# Fitting a nanobody to an AIG2-like protein

How do you grip a surface where many of the side chains are small or nonpolar? This site, on a gamma-glutamylcyclotransferase AIG2-like domain-containing protein from Actinomycetes, is largely helical and mixes alanine, leucine and aromatic rings with polar and acidic groups. A binder has to cover the greasy parts without stranding polar atoms away from water.

Target sequence: MSELLFSYGTLRQSGVQQALFGRAVPTVADVLPGYRVDVVVITDPEVIAQSGSDRHPILRRGADGDAVDGACLELTPDELAAADAYEVDDYVRVAVTLGSGRNAWVYVAGEDAA

Starting nanobody (VHH): QGQLVESGGGLVQPGGSLRLSCADAGDLSLYPLVAWYRQAPGKERELVARIVRESNILYADFVKGRFTISRDNAKSTLYLQMNSLKPEDTAMYYCARIGDPPTGPEYWGQGTRVTVSA

The two are predicted to dock like this:
């Protein structure tokens, strides 16, 4: 059984996939309507040193005409669990309907049941 | 600082064991994805094992139960216990931490050499 994950970020990179999943994962282009990608400027020097960048993309709910280009990854349940462990401190996984009509997971910031 | 220092390599006979350590001068607990890679002469680096946070572990197929990865965040150290070593395991072993975002493994240690010879 596979799970569909929409990514606009580093999970699309072969190096991250090889480290996290142990394989390159084929990607299929898609769009996420109603969202936009903002760039957050990070000021914590420790975070900047670790990541090598003071600019981090973050997915936010946008206007009706907004959309985010990205790609879908077809993951096993174990691979999705690894992705969850990788993302857990900063993001939550939510279900969305993509521009293609496919249902997928996506990681979003700060909108958990809080 | 973000320096990684591997140790514990050496020369062993087939069937032997080594324990590799990787000390992070910074704070390894800030990196959810940390890994051991290896590189034999003339080959690309390949993943040996990785651990996500403290529990989600993946081993390369060639490990076949012989190696165990672990991390001790209090000591800022990543470990690789290597048992039943084979000549094919001869390589330079590197630890890596993979930042989030935007990078793959950008911070490598200098490596520790493992030589397995009859």
């Amino acid at each position: 059984m596979s799970e569909l994950l929409f990514s606009y970020g580093t999970l699309r990179q072969s190096g991250v996939q090889q480290a996290l999943f142990g394989r390159a994962v084929p990607t299929v282009a898609d769009v996420l309507p109603g969202y936009r990608v903002d760039v957050v400027v990070i000021t914590d020097p420790e975070v900047i040193a670790q990541s090598g960048s003071d600019r981090h993309p973050i997915l936010r709910r946008g206007a009706d005409g907004d959309a985010v280009d990205g790609a879908c990854l077809e993951l096993t349940p174990d691979e999705l669990a690894a992705a969850d462990a990788y993302e857990v401190d900063d993001y939550v996984r939510v279900a969305v309907t993509l521009g293609s009509g496919r249902n997928a997971w996506v990681y979003v910031a700060g909108e958990d049941a809080a | 600082q973000g320096q990684l220092v591997e140790s514990g390599g050496g020369l062993v006979q087939p069937g032997g064991s080594l324990r590799l350590s990787c000390a992070d001068a910074g704070d390894l607990s800030l990196y959810p994805l940390v890994a051991w890679y290896r590189q034999a002469p003339g080959k690309e680096r390949e993943l040996v094992a990785r651990i996500v946070r403290e529990s989600n572990i993946l081993y390369a197929d060639f490990v076949k139960g012989r190696f165990t990865i672990s991390r001790d965040n209090a000591k800022s150290t990543l470990y690789l216990q290597m048992n039943s070593l084979k000549p094919e395991d001869t390589a330079m072993y590197y630890c890596a931490r993979i930042g989030d975002p935007p990078t793959g493994p950008e911070y490598w240690g200098q490596g520790t050499r493992v030589t397995v010879s009859a």

Numbering is sequential along each chain and follows no antibody scheme. All structures and binding effects here are predicted by computation, not measured in a lab. A script makes each candidate by mutating the incumbent, the best design so far. Mutations are always in the binder.

## 1. R53F

R53F, in CDR2, ranks far lower than the starting design. The arginine hydrogen-bonds to the backbone of target A85 and Y86 and rests against V88, while the mutant cannot be placed with confidence. A rigid, bulky ring may fit poorly against this stretch of backbone.

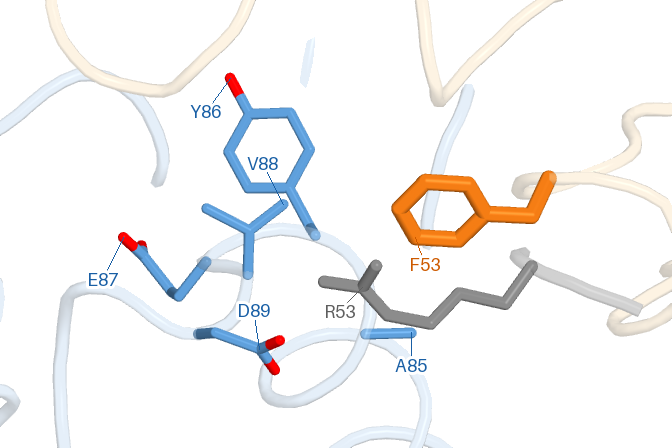
R53F near target A85, Y86 and V88, with the old side chain gray, the new one orange and target residues blue. Only one of the repeated predictions is pictured each time, with dashes for its possible hydrogen bonds; some don't hold up in repeat predictions, and the text doesn't count them.

## 2. T103L

T103L, in CDR3, leaves the ranking essentially unchanged and is not kept. Threonine only grazes target Q13, whereas leucine settles against target S51. Other contacts shift both ways: binder P32 gains target Y86, for instance, while binder L58 loses target F21. The changes may cancel.

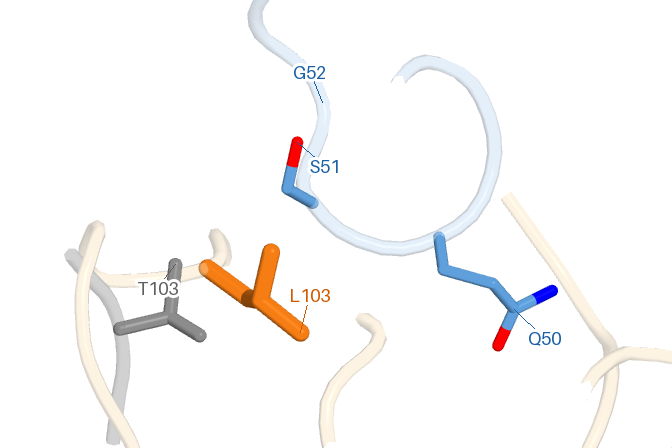
T103L beside target Q50, S51 and G52.

## 3. L58T

The calculation strongly disfavors L58T. This CDR2 leucine lies against target F21, and with threonine no reliable complex emerges. A shorter, partly polar side chain probably cannot cover the aromatic ring as leucine does.

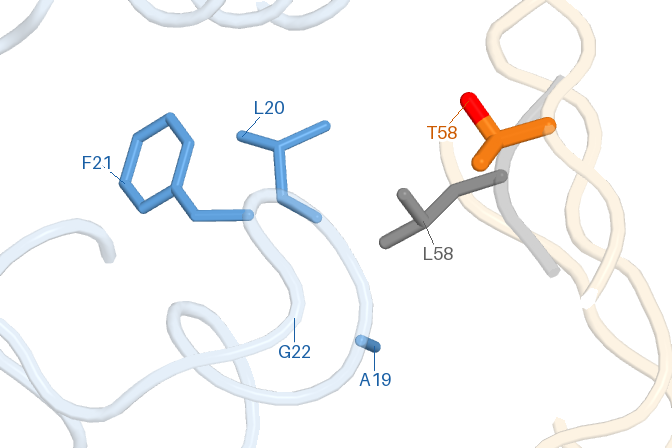
L58T with target A19, L20, F21 and G22.

## 4. V52Y

V52Y, also in CDR2, ranks much lower. Valine nestles against target A85 and Y86, but the tyrosine variant has no dependable binding geometry. The likely problem is space, since a phenol ring needs far more of it.

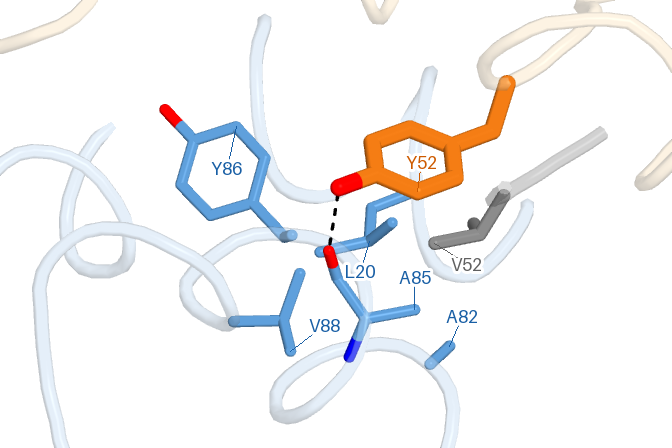
V52Y among target L20, A82, A85 and Y86.

## 5. G104F

With G104F in CDR3, the candidate roughly ties the incumbent, which stays. Glycine scarcely reaches target Q13. Phenylalanine lies against target V47 and Q50, and binder P32 picks up target Y86, yet the added packing brings no predicted advantage.

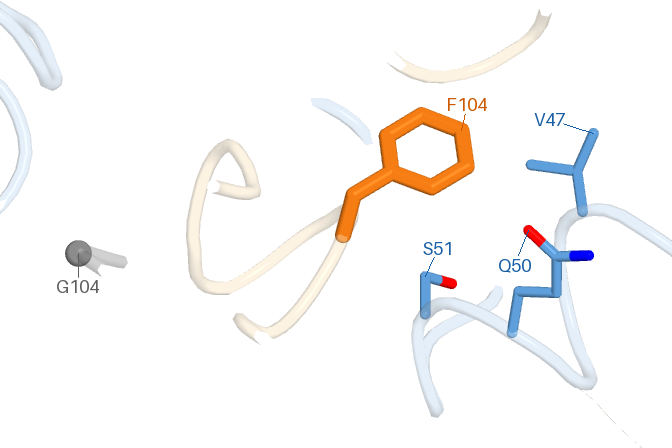
G104F near target V47, Q50 and S51, with the old binder overlaid on the new pose.

## 6. P102Q

P102Q is neither favored nor disfavored, so proline remains. Its backbone hydrogen bond to target Q13 disappears and the glutamine finds no lasting partner, while binder P32 again meets target Y86. That CDR3 hydrogen bond seems dispensable here.

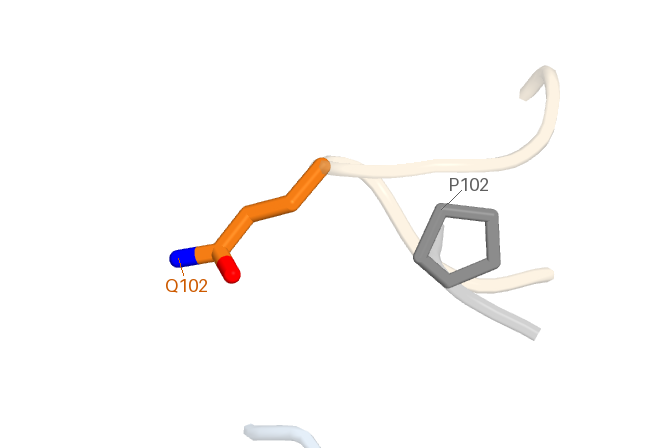
P102Q with the old binder overlaid on the new pose and no target residue close enough to draw.

## 7. R50L

R50L drops far down the ranking. The CDR2 arginine lies against target A19 and L20 and hydrogen-bonds to their backbone; with leucine, the binder's placement becomes uncertain. Leucine offers nonpolar surface, but presumably cannot replace the reach and polar head of arginine.

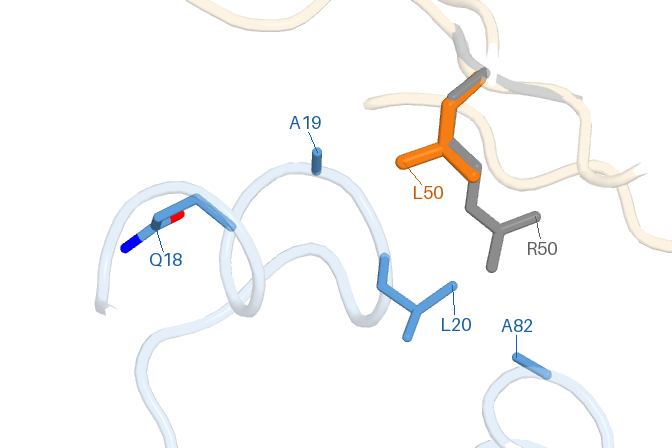
R50L overlaid on the earlier pose, near target Q18, A19, L20 and A82.

## 8. R50I/R53V/D100N/Y107N

The combination R50I/R53V/D100N/Y107N is heavily disfavored and yields no trustworthy pose. It removes both CDR2 arginines that bond to target backbone. In CDR3, D100 only brushes target T10 and Y86, and binder Y107 has no stable contact. Given candidate 7, losing R50 is a plausible cause, but the mutations are not separated.

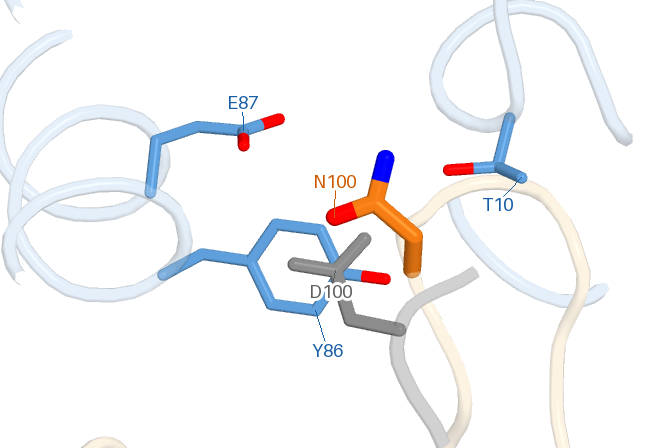
D100N overlaid on the earlier pose, near target T10, Y86 and E87.

## 9. P105T

P105T ranks far higher and becomes the incumbent. Neither residue at this CDR3 position holds a steady contact with the target, so the effect looks indirect. The backbone of binder G99 now hydrogen-bonds to target Y86, and binder P32 and R53 meet target Y86 and D89, respectively. Removing proline's ring constraint may let the loop settle better.

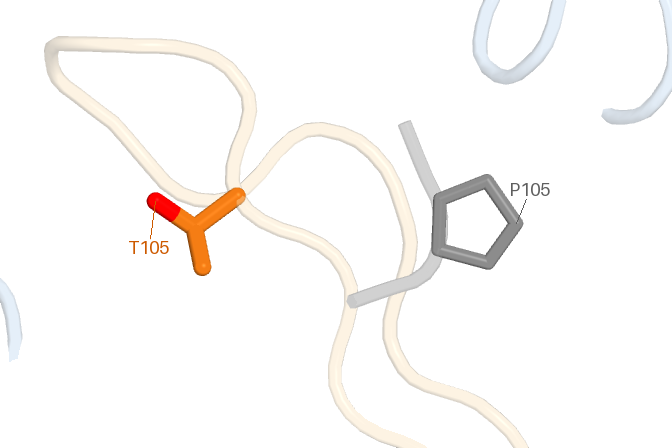
P105T with the old binder overlaid on the new pose and no target residue within drawing range.

## 10. V52E

Against the new incumbent, V52E ranks far lower. Valine's fit against target A85 and Y86 gives way to an uncertain pose. Glutamate is longer and charged, and burying it in this largely nonpolar spot is probably costly.

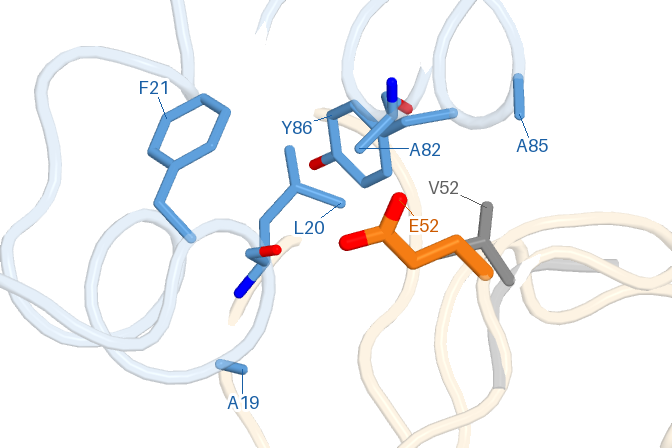
V52E overlaid on the earlier pose, among target L20, A82, A85 and Y86.

## 11. D27R

D27R, in CDR1, comes out about level and is dropped. It removes a negative charge near target E46, but the arginine finds no steady partner. Binder D100 gains contacts with target Q50 and S51, while binder Y31, P32 and R50 lose packing, perhaps offsetting any relief from repulsion.

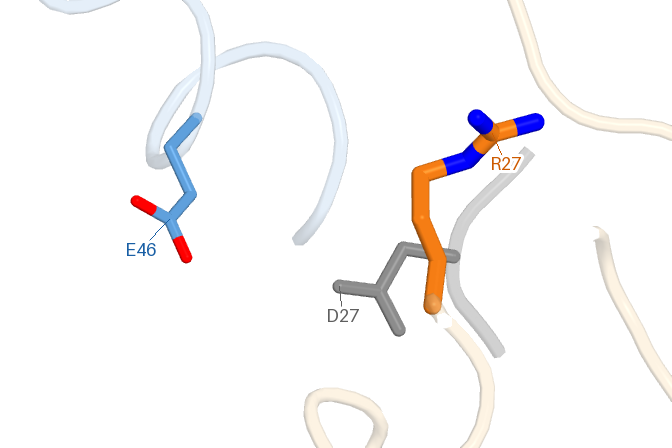
D27R beside target E46.

## 12. E106H

The ranking hardly moves with E106H, and the incumbent stands. The CDR3 glutamate skims target G15, and histidine just as lightly touches G15 and V16. Binder P102 gains target S53, while binder R53 loses its packing and salt bridge with target D89. Position 106 appears peripheral.

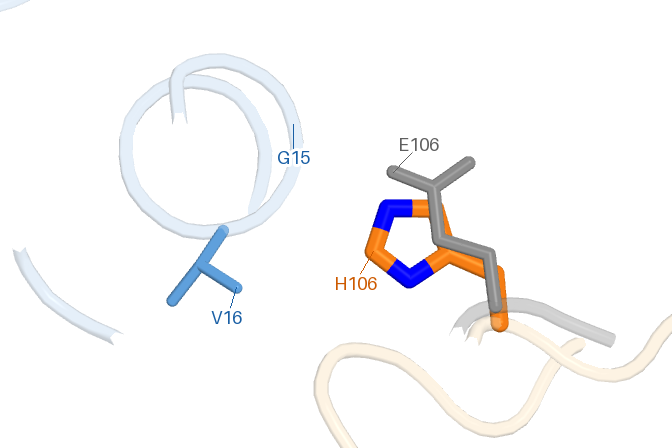
E106H next to target G15 and V16.

## 13. R53G/I98W/D100G/P102R

R53G/I98W/D100G/P102R is favored by the calculation, and all four mutations carry forward. Where binder P102 simply rests on target H56, R102 also hydrogen-bonds to it and forms a salt bridge with target D90. Binder D100 has no stable contact, but G100 bonds through its backbone to target Y86, as binder G99 gives up that role.

Binder W98 keeps isoleucine's contact with target A19, though not V16. G53 surrenders the arginine's hydrogen bonds and salt bridge and merely grazes target A85, while neighboring V52 gains target L20 and A82. The new charge pair is an appealing explanation, but no single mutation can take the credit.

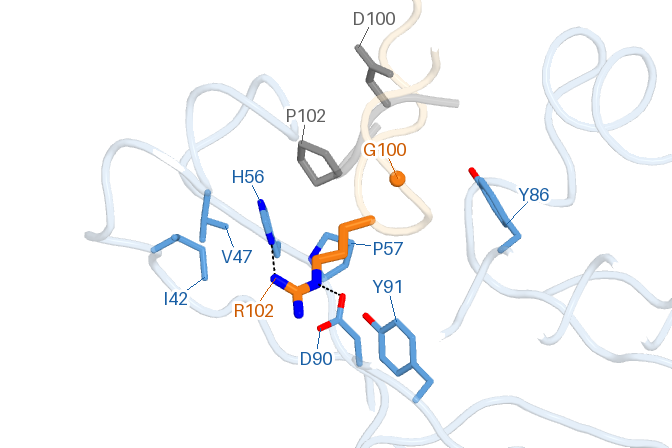
P102R and D100G with target H56, Y86, D90 and Y91.

## 14. R50W

R50W ranks much lower than the incumbent. Arginine bonds to the backbone of target A19 and L20, whereas the tryptophan variant cannot be positioned reliably. Indole does carry a hydrogen-bond donor, but its rigid bulk is probably a poor stand-in for a guanidinium group on a flexible chain.

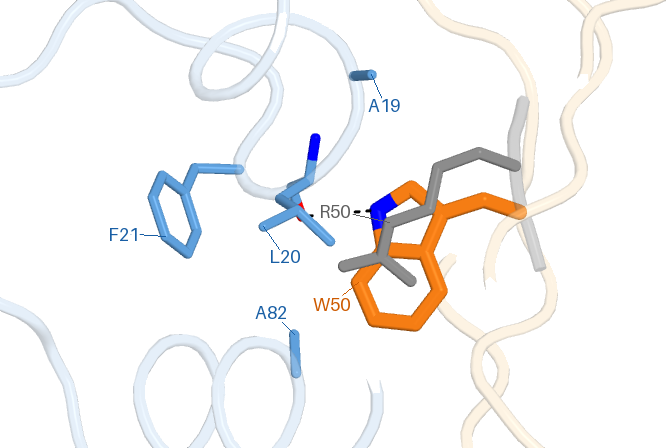
R50W near target A19, L20, F21 and A82.

## 15. R97Q

The calculation favors R97Q, making it the new incumbent. This position at the base of CDR3 has no persistent target contact before or after. Binder Y107 gains a hydrogen bond to the backbone of target Q50, and binder N56 loses target A82. An effect on loop shape or charge is possible, though the contacts do not settle it.

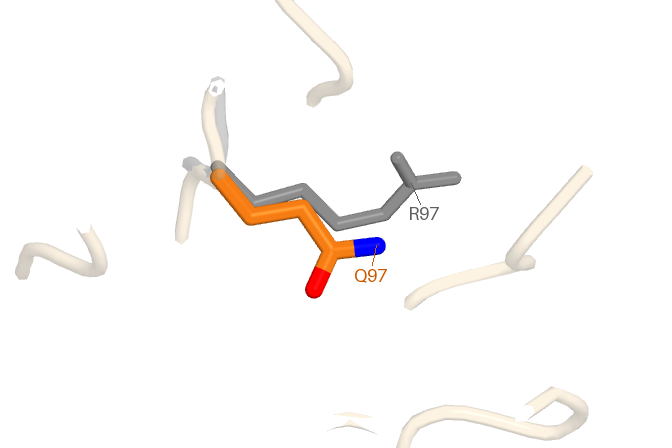
R97Q, with no target residue near enough to draw.

## 16. R50K

R50K is strongly disfavored. Lysine keeps both the positive charge and the hydrogen bonds to the backbone of target A19 and L20, so those alone are not enough. Binder Y37, V52 and L58 lose contacts with target A19, A82 and F21, respectively, although CDR3 gains backbone bonds to target Q50 and T10. Arginine's broad, flat head may set a geometry that its neighbors depend on.

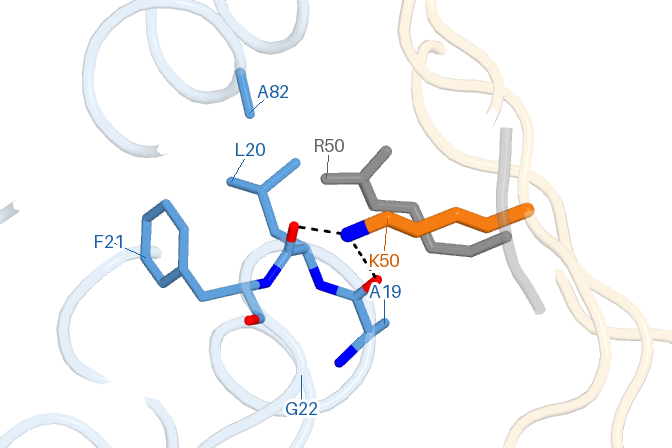
R50K with target A19, L20, F21 and A82.

## 17. L58N/P101M/T103N/G104W

L58N/P101M/T103N/G104W lands far lower in the ranking. Binder N58 loses leucine's contact with target F21, and N103 still touches target S51 but lacks threonine's hydrogen bonds to Q13 and S51. Binder M101 trades proline's contacts with target T10 and Y86 for Y8 and a backbone bond to E87. Replacing a lightly touching glycine, W104 covers target Y8, G9, T10 and P57.

The loss at position 58 echoes candidate 3 and may outweigh the new packing, but any of the four mutations could contribute.

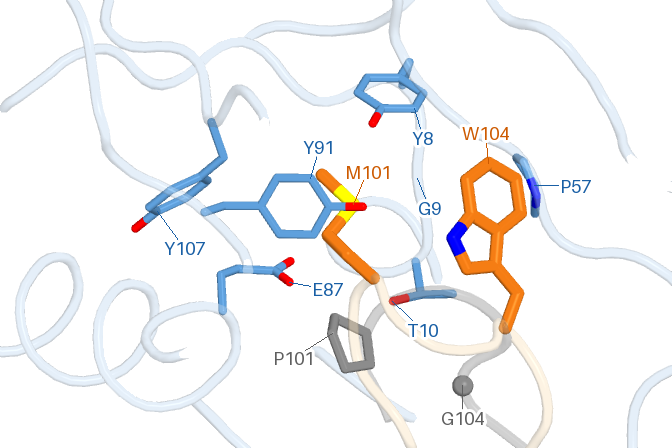
P101M and G104W among target Y8, G9, T10, P57, E87 and Y91.

## 18. T105P

T105P, a return to the starting residue, ranks lower, so threonine stays. In this incumbent, T105 hydrogen-bonds to the backbone of target S51, whereas proline only leans on S51 and G52. Binder G99 and G100 gain backbone bonds, but binder Y37, L58 and R102 lose contacts. Together with candidate 9, this suggests that proline restricts the loop unhelpfully.

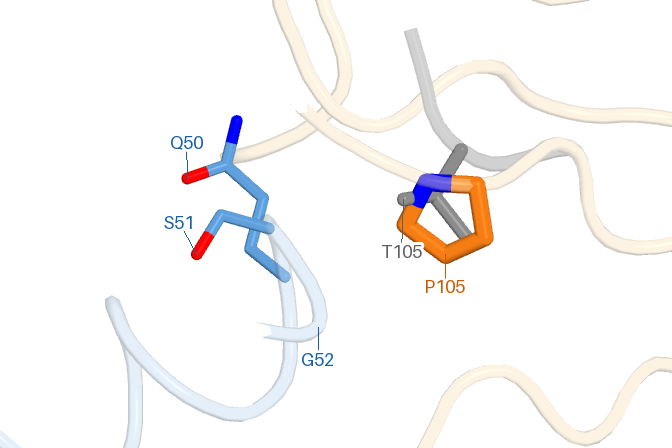
T105P beside target Q50, S51 and G52.

## The final design and what this target wants

The overall best is candidate 15. It carries R53G/R97Q/I98W/D100G/P102R/P105T, ranks far higher than the start and has a confidently predicted interface.

Final sequence: QGQLVESGGGLVQPGGSLRLSCADAGDLSLYPLVAWYRQAPGKERELVARIVGESNILYADFVKGRFTISRDNAKSTLYLQMNSLKPEDTAMYYCAQWGGPRTGTEYWGQGTRVTVSA

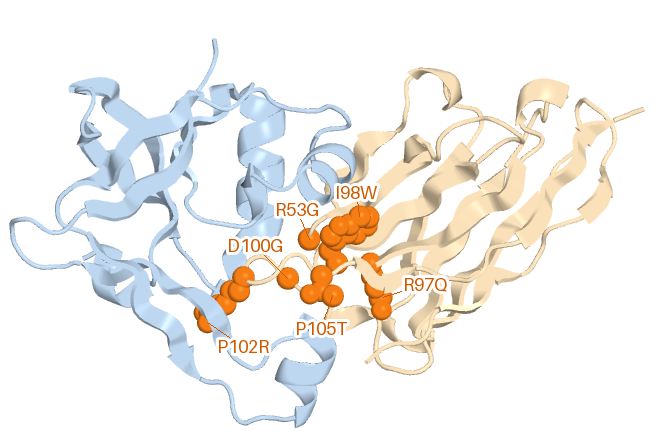
The whole final complex, with the target pale blue, the binder pale orange and side chains that differ from the start as orange spheres.

The predictions favor a specific CDR2 core: arginine at 50 for the backbone of target A19 and L20, compact valine at 52 against target L20, A82, A85 and Y86, and leucine at 58 over target F21. Binder L33, Y37 and L47 also surround target A19, and binder L30 and Y31 meet target Q50, although no mutation tests these five.

In CDR3, the calculation prefers threonine to proline at 105 and glutamine to arginine at 97. It favors W98, G100 and R102 as a package with G53 in CDR2, placing a positive charge by target D90. In the final model, binder P101 rests against target Y86, E87 and Y91, while the hydroxyl-bearing T103, T105 and Y107 of the binder bond to target backbone between A49 and G52.

The predictions argue against replacing binder R50, even with lysine, and against bulk or negative charge at 52, phenylalanine at 53, or a short polar residue at 58. Extra hydrophobic contact at 103 or 104 earns nothing by itself. What they favor is closely sized nonpolar packing, surrounded by hydrogen bonds to the target's backbone.